User: This site on Glutaredoxin 1 from Pseudomonadota mixes exposed hydrophobic rings with charged side chains. How can an antibody cover the rings without stranding the charges away from water?

Target: MITVYTKDFCPFCVQAKKQLDTMGFEYKEINIEADAKTRNWLIEQGHRTMPQIYHNGKLLVEGGAQGLAKLTEDEIRTLTGEFDFDISMKL

Starting Fv: VH: QVQLQESGGDLVKPGGSLRLSCAASGFSISDYDMNWVRQAPGKGLEWLSSIITIFNMINYADSVKGRFTISRDNAKNSLYLQMNSLRAEDTAVYYCARAELTEDQVLVIDYWGQGTLVTVSS VL: QSALTQPPSASGSPGQSVTISCTGTSSDVEKLRYVSWYQQHPGKAPKLMIYEVSKRPSGVPDRFSGSKSGNTASLTVSGLQAEDEADYFCSSLATATTFVFGGGTKLTVL

Expert: Mutations let us compare options. All structures and outcomes here are computed, not measured, with each mutation's effect inferred from how a model rates the interface. Numbering is sequential along each chain, and binder residues are marked heavy or light.

User: What does heavy Q105->D do?

Expert: It is predicted to weaken binding. Heavy Q105 rests against target T49 and hydrogen-bonds to the M50 backbone. The shorter, charged aspartate may fit poorly here, but the variant has no reliable pose.

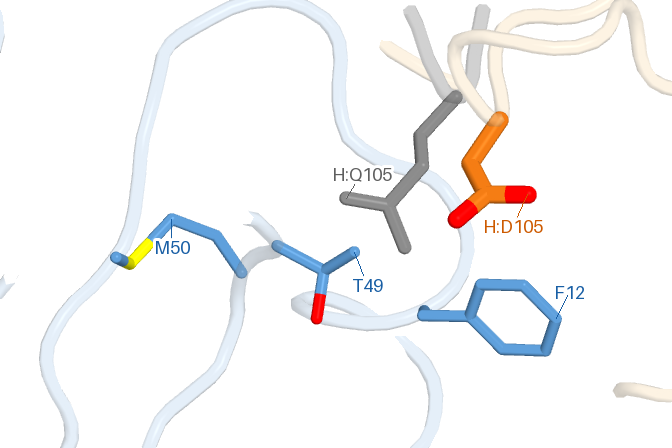
Heavy Q105->D near target F12, T49 and M50, with the old side chain gray, the new one orange and target residues blue. The close-ups each come from a single predicted structure, whose polar contacts are dashed; the discussion ignores those that don't recur across predictions.

User: And light Y34->E, L93->I and T95->W?

Expert: That step scores below the start. Light Y34 and L93 lie against target F9, which light T95 only grazes. Disturbing that enclosure is a plausible cause, though the new geometry is uncertain.

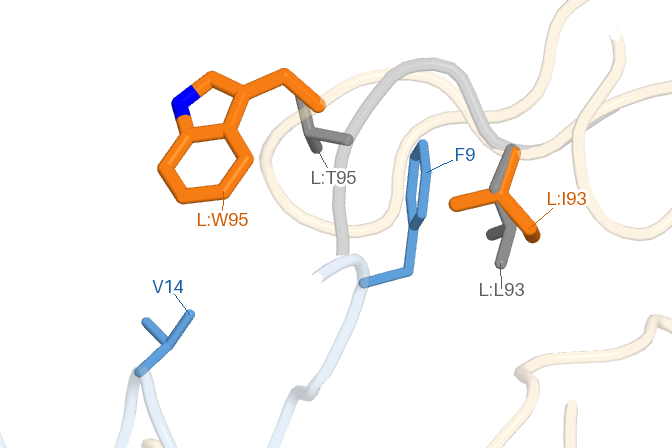
Light T95->W and L93->I, overlaid on the earlier pose, near target F9 and V14.

User: What about heavy F55->Y with V106->F?

Expert: The pair is predicted to be damaging. Heavy F55 meets target P11 and Q15, and heavy V106 meets F9. The added hydroxyl or ring could crowd these contacts, but no dependable structure confirms it.

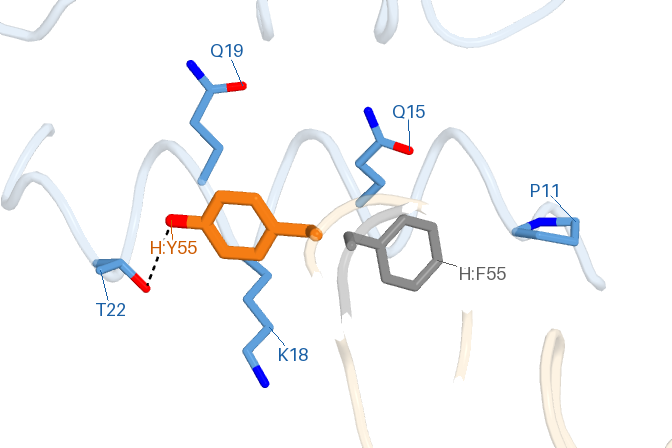
Heavy F55->Y near target P11, Q15, K18 and Q19.

User: Heavy L101->W with V106->M?

Expert: These are predicted to destabilize the complex. Heavy L101 covers target P11 and F12, and heavy V106 touches F9. Both replacements stay hydrophobic but grow, so size is a suspect, although their placement is unresolved.

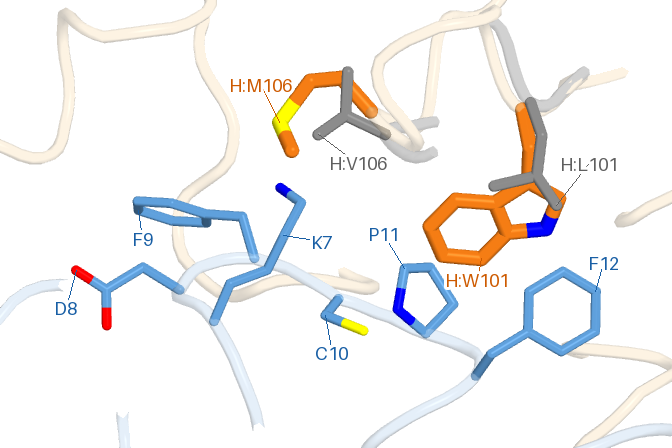
Heavy L101->W and V106->M, overlaid on the earlier pose, near target F9, P11 and F12.

User: Light R33->Q with Y34->W?

Expert: This scores below the start, which remains the current lead. Glutamine cannot keep light R33's salt bridges to target D8 and E33, and tryptophan enlarges the ring against F9. Either could matter, and the pose is uncertain.

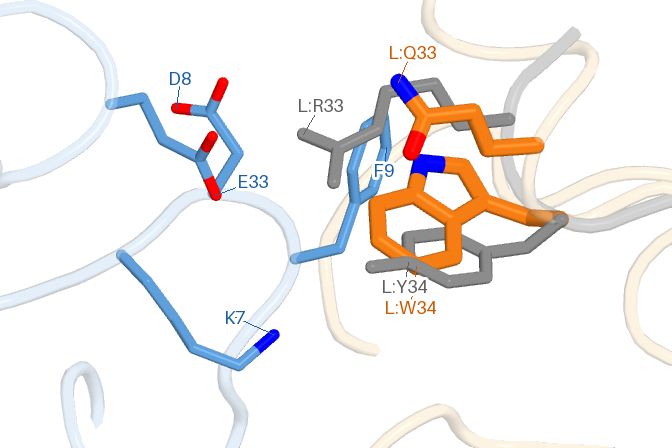
Light Y34->W and R33->Q, overlaid on the earlier pose, near target D8, F9 and E33.

User: How does heavy D33->G fare?

Expert: It is predicted to be advantageous and becomes the current lead. Neither residue steadily touches the target, so the effect is presumably indirect. Heavy M57 gains target Q15, while heavy L101 loses P11 and heavy Q105 loses its bond to M50. These shifts don't explain the gain.

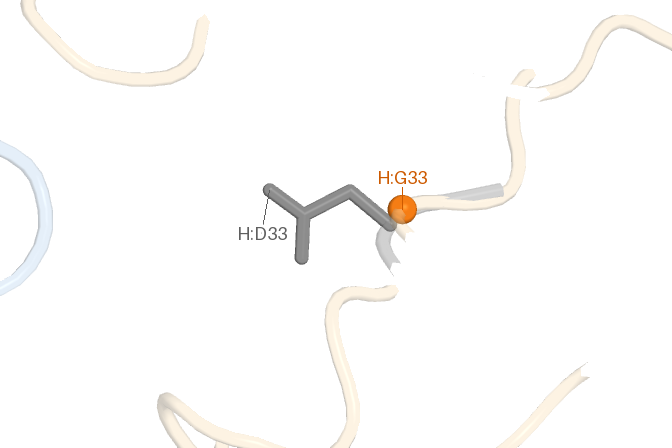
Heavy D33->G, with no target residue close enough to draw.

User: And light Y34->D?

Expert: It scores far below the current lead. A small acid replaces the ring lying against target F9, and no trustworthy pose emerges. This single mutation suggests that the tyrosine's packing matters, that charge is unwelcome there, or both.

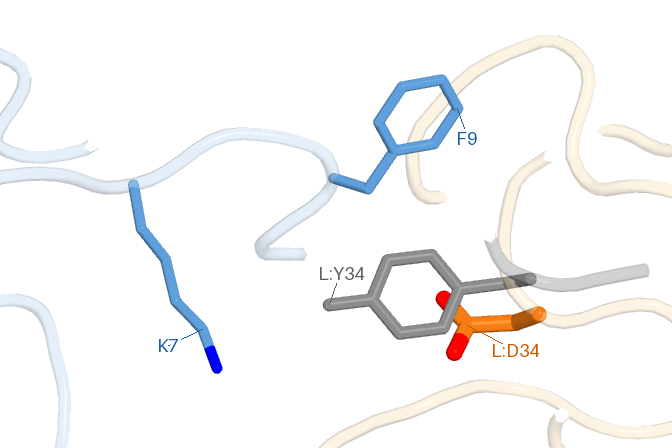
Light Y34->D near target K7 and F9.

User: Heavy Q105->I with light A94->M?

Expert: Together they are predicted to be harmful. Heavy I105 keeps glutamine's contact with target F12 but loses T49, whose surroundings may prefer a polar partner. Light M94, like alanine, only brushes target F9.

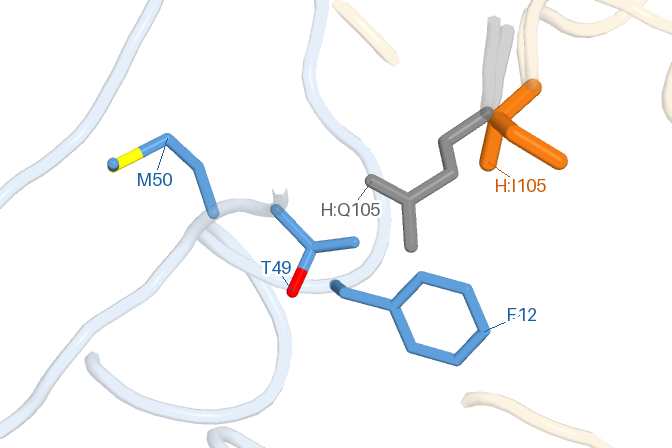
Heavy Q105->I near target F12, T49 and M50.

User: Heavy Q105->D with light E30->R?

Expert: This step is predicted to strengthen binding, and both mutations carry forward. Light E30 touches target F9 but puts negative charge beside D8; arginine turns that repulsion into a salt bridge. Heavy D105 keeps target F12 and loses T49. Arginine is the likelier contributor, since the aspartate alone scores below the start, though in a different background.

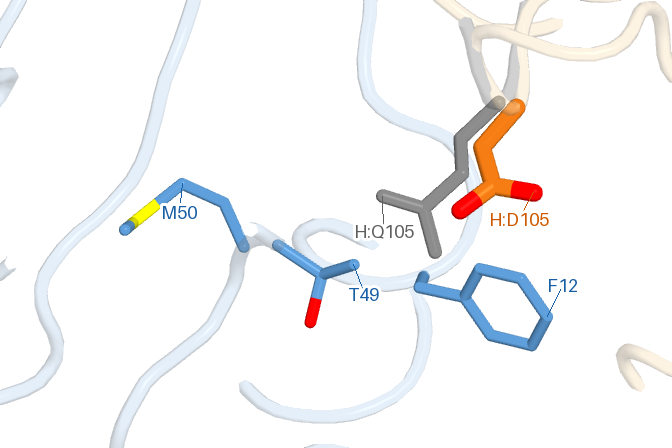
Heavy Q105->D near target F12, T49 and M50.

User: What about heavy F55->Q with light R30->L and Y34->W?

Expert: They are predicted to be severely damaging. Heavy Q55 gives up phenylalanine's contacts with target P11, F12 and Q15, and light L30 forfeits the D8 salt bridge. Light W34 still meets target F9. New packing by heavy L101 and V106 apparently cannot compensate.

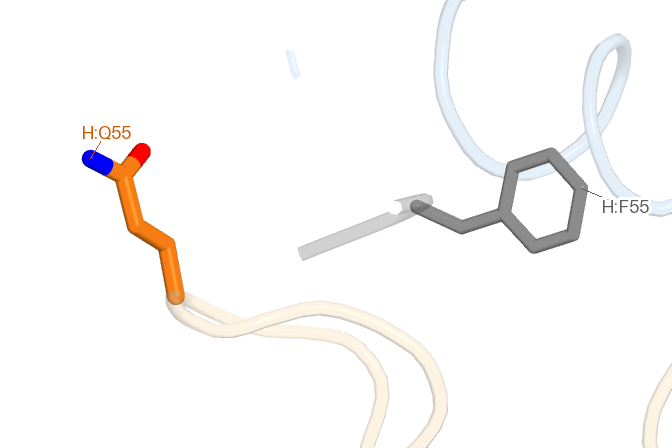
Heavy F55->Q, with the old binder overlaid on the new pose and no target residue close enough to draw.

User: Heavy F55->K with light Y34->L?

Expert: The variant scores far below the current lead. Heavy K55 meets target Q19 instead of P11, F12 and Q15, while light L34 stays against F9. As in the previous step, a polar residue at heavy 55 abandons a largely hydrophobic patch, which probably contributes.

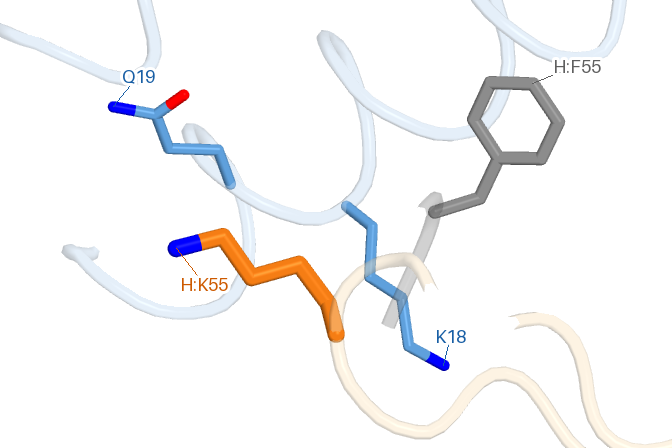
Heavy F55->K near target K18 and Q19, with the old binder overlaid on the new pose.

User: Heavy L107->F with light L93->F?

Expert: Binding is predicted to weaken. Each phenylalanine keeps its leucine's partner, target P11 for heavy 107 and F9 for light 93. The contacts don't explain the drop, though the rings may fit too tightly.

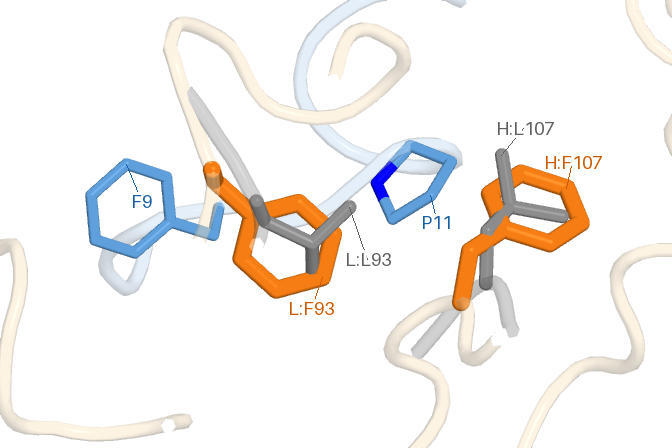
Heavy L107->F and light L93->F near target F9 and P11.

User: Heavy T53->I with light L93->P?

Expert: This pair is predicted to stabilize the complex and joins the current lead. Heavy 53 has no steady target contact before or after. Light P93 retains target F9, and light K31 now reaches it too. Proline may shape the loop favorably, but neither mutation is tested alone.

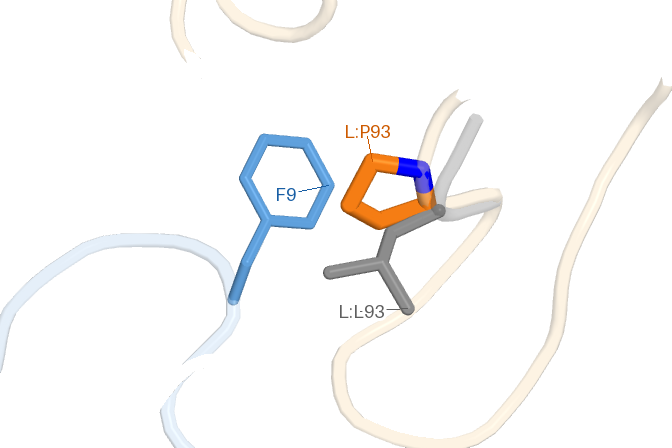
Light L93->P near target F9.

User: How about heavy I54->L and F55->L with light R33->H?

Expert: The combination scores above the current lead and replaces it. Heavy L54 settles against target F12, where isoleucine only skims Q15, and heavy L55 preserves the P11, F12 and Q15 contacts. Light H33 loses the salt bridges to target D8 and E33. Elsewhere, heavy D105 trades target F12 for T49 and a hydrogen bond to the M50 backbone, and heavy V106 gains F9. That rearrangement may outweigh the lost bridges.

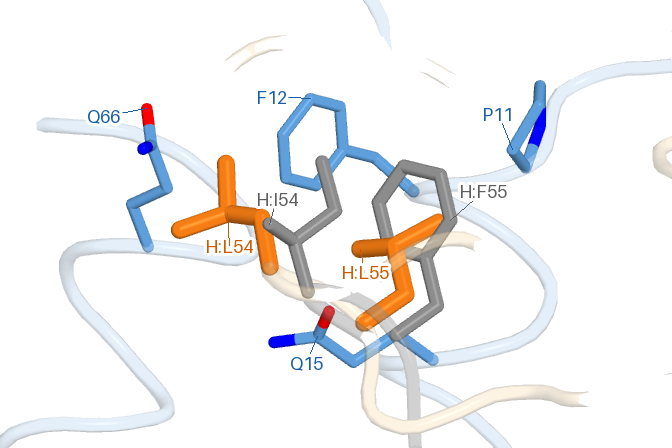
Heavy F55->L and I54->L near target P11, F12, Q15 and Q66.

User: And heavy L54->I and L55->F with light K31->R?

Expert: These are predicted to be tolerated, scoring about level, so the current lead stays. Heavy I54 loses target F12, heavy F55 covers the same patch as leucine, and light R31 meets F9 as lysine does. This hints that light H33 matters in the previous gain, although light R31 could mask a cost of reverting.

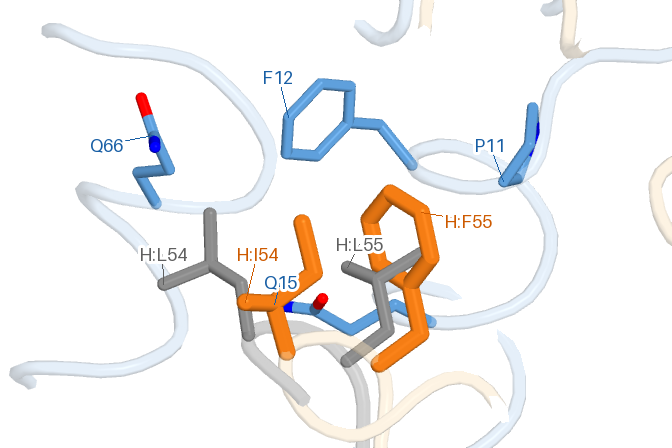
Heavy L55->F and L54->I near target P11, F12, Q15 and Q66.

User: What does light P93->W do?

Expert: It is predicted to destabilize the complex greatly. Proline sits against target F9, whereas the tryptophan variant cannot be placed reliably. Limited room would fit this and the phenylalanine result, though losing proline's backbone constraint may also count.

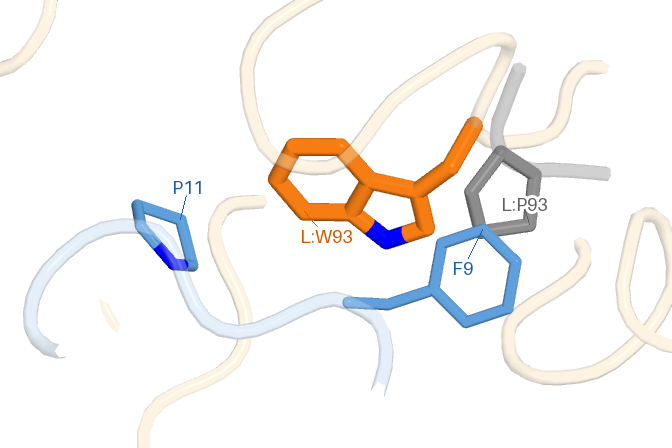
Light P93->W near target F9 and P11.

User: Which design is best overall?

Expert: The current lead, which scores far above the start and has a confidently predicted interface. It carries heavy D33->G, T53->I, I54->L, F55->L and Q105->D, plus light E30->R, R33->H and L93->P.

Its sequence: VH: QVQLQESGGDLVKPGGSLRLSCAASGFSISDYGMNWVRQAPGKGLEWLSSIIILLNMINYADSVKGRFTISRDNAKNSLYLQMNSLRAEDTAVYYCARAELTEDDVLVIDYWGQGTLVTVSS VL: QSALTQPPSASGSPGQSVTISCTGTSSDVRKLHYVSWYQQHPGKAPKLMIYEVSKRPSGVPDRFSGSKSGNTASLTVSGLQAEDEADYFCSSPATATTFVFGGGTKLTVL

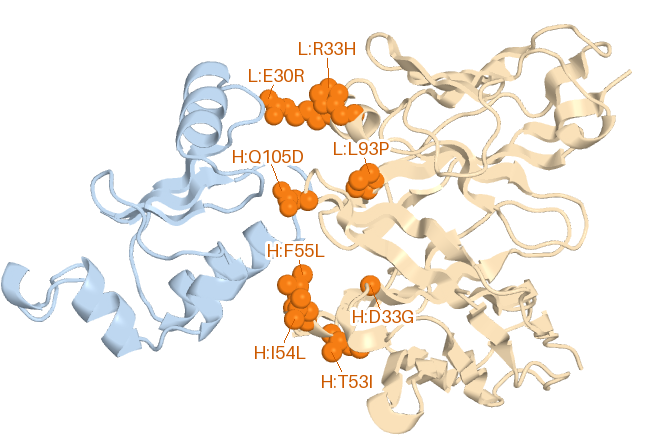
The final complex, target pale blue and binder pale orange, with side chains that differ from the start as orange spheres.

User: So what does this target want from a binder?

Expert: The predictions favor enclosing target F9 with tyrosine at light 34 and compact proline at light 93, supported by light K31, light A96 and heavy V106. In the best design, light Y34 also hydrogen-bonds to target K7 and E33. Target P11 and F12 suit hydrophobic cover: leucine or phenylalanine at heavy 55, and leucines at heavy 101 and 107.

Among polar contacts, they favor a positive residue at light 30 facing target D8. Heavy 105 can hydrogen-bond to the target M50 backbone, though aspartate's value there depends on context.

They disfavor replacing light Y34, especially with an acid, and putting a large ring at light 93. Less certainly, because those mutations come in groups, they also disfavor polar residues at heavy 55 and extra bulk at heavy 101, 106 and 107.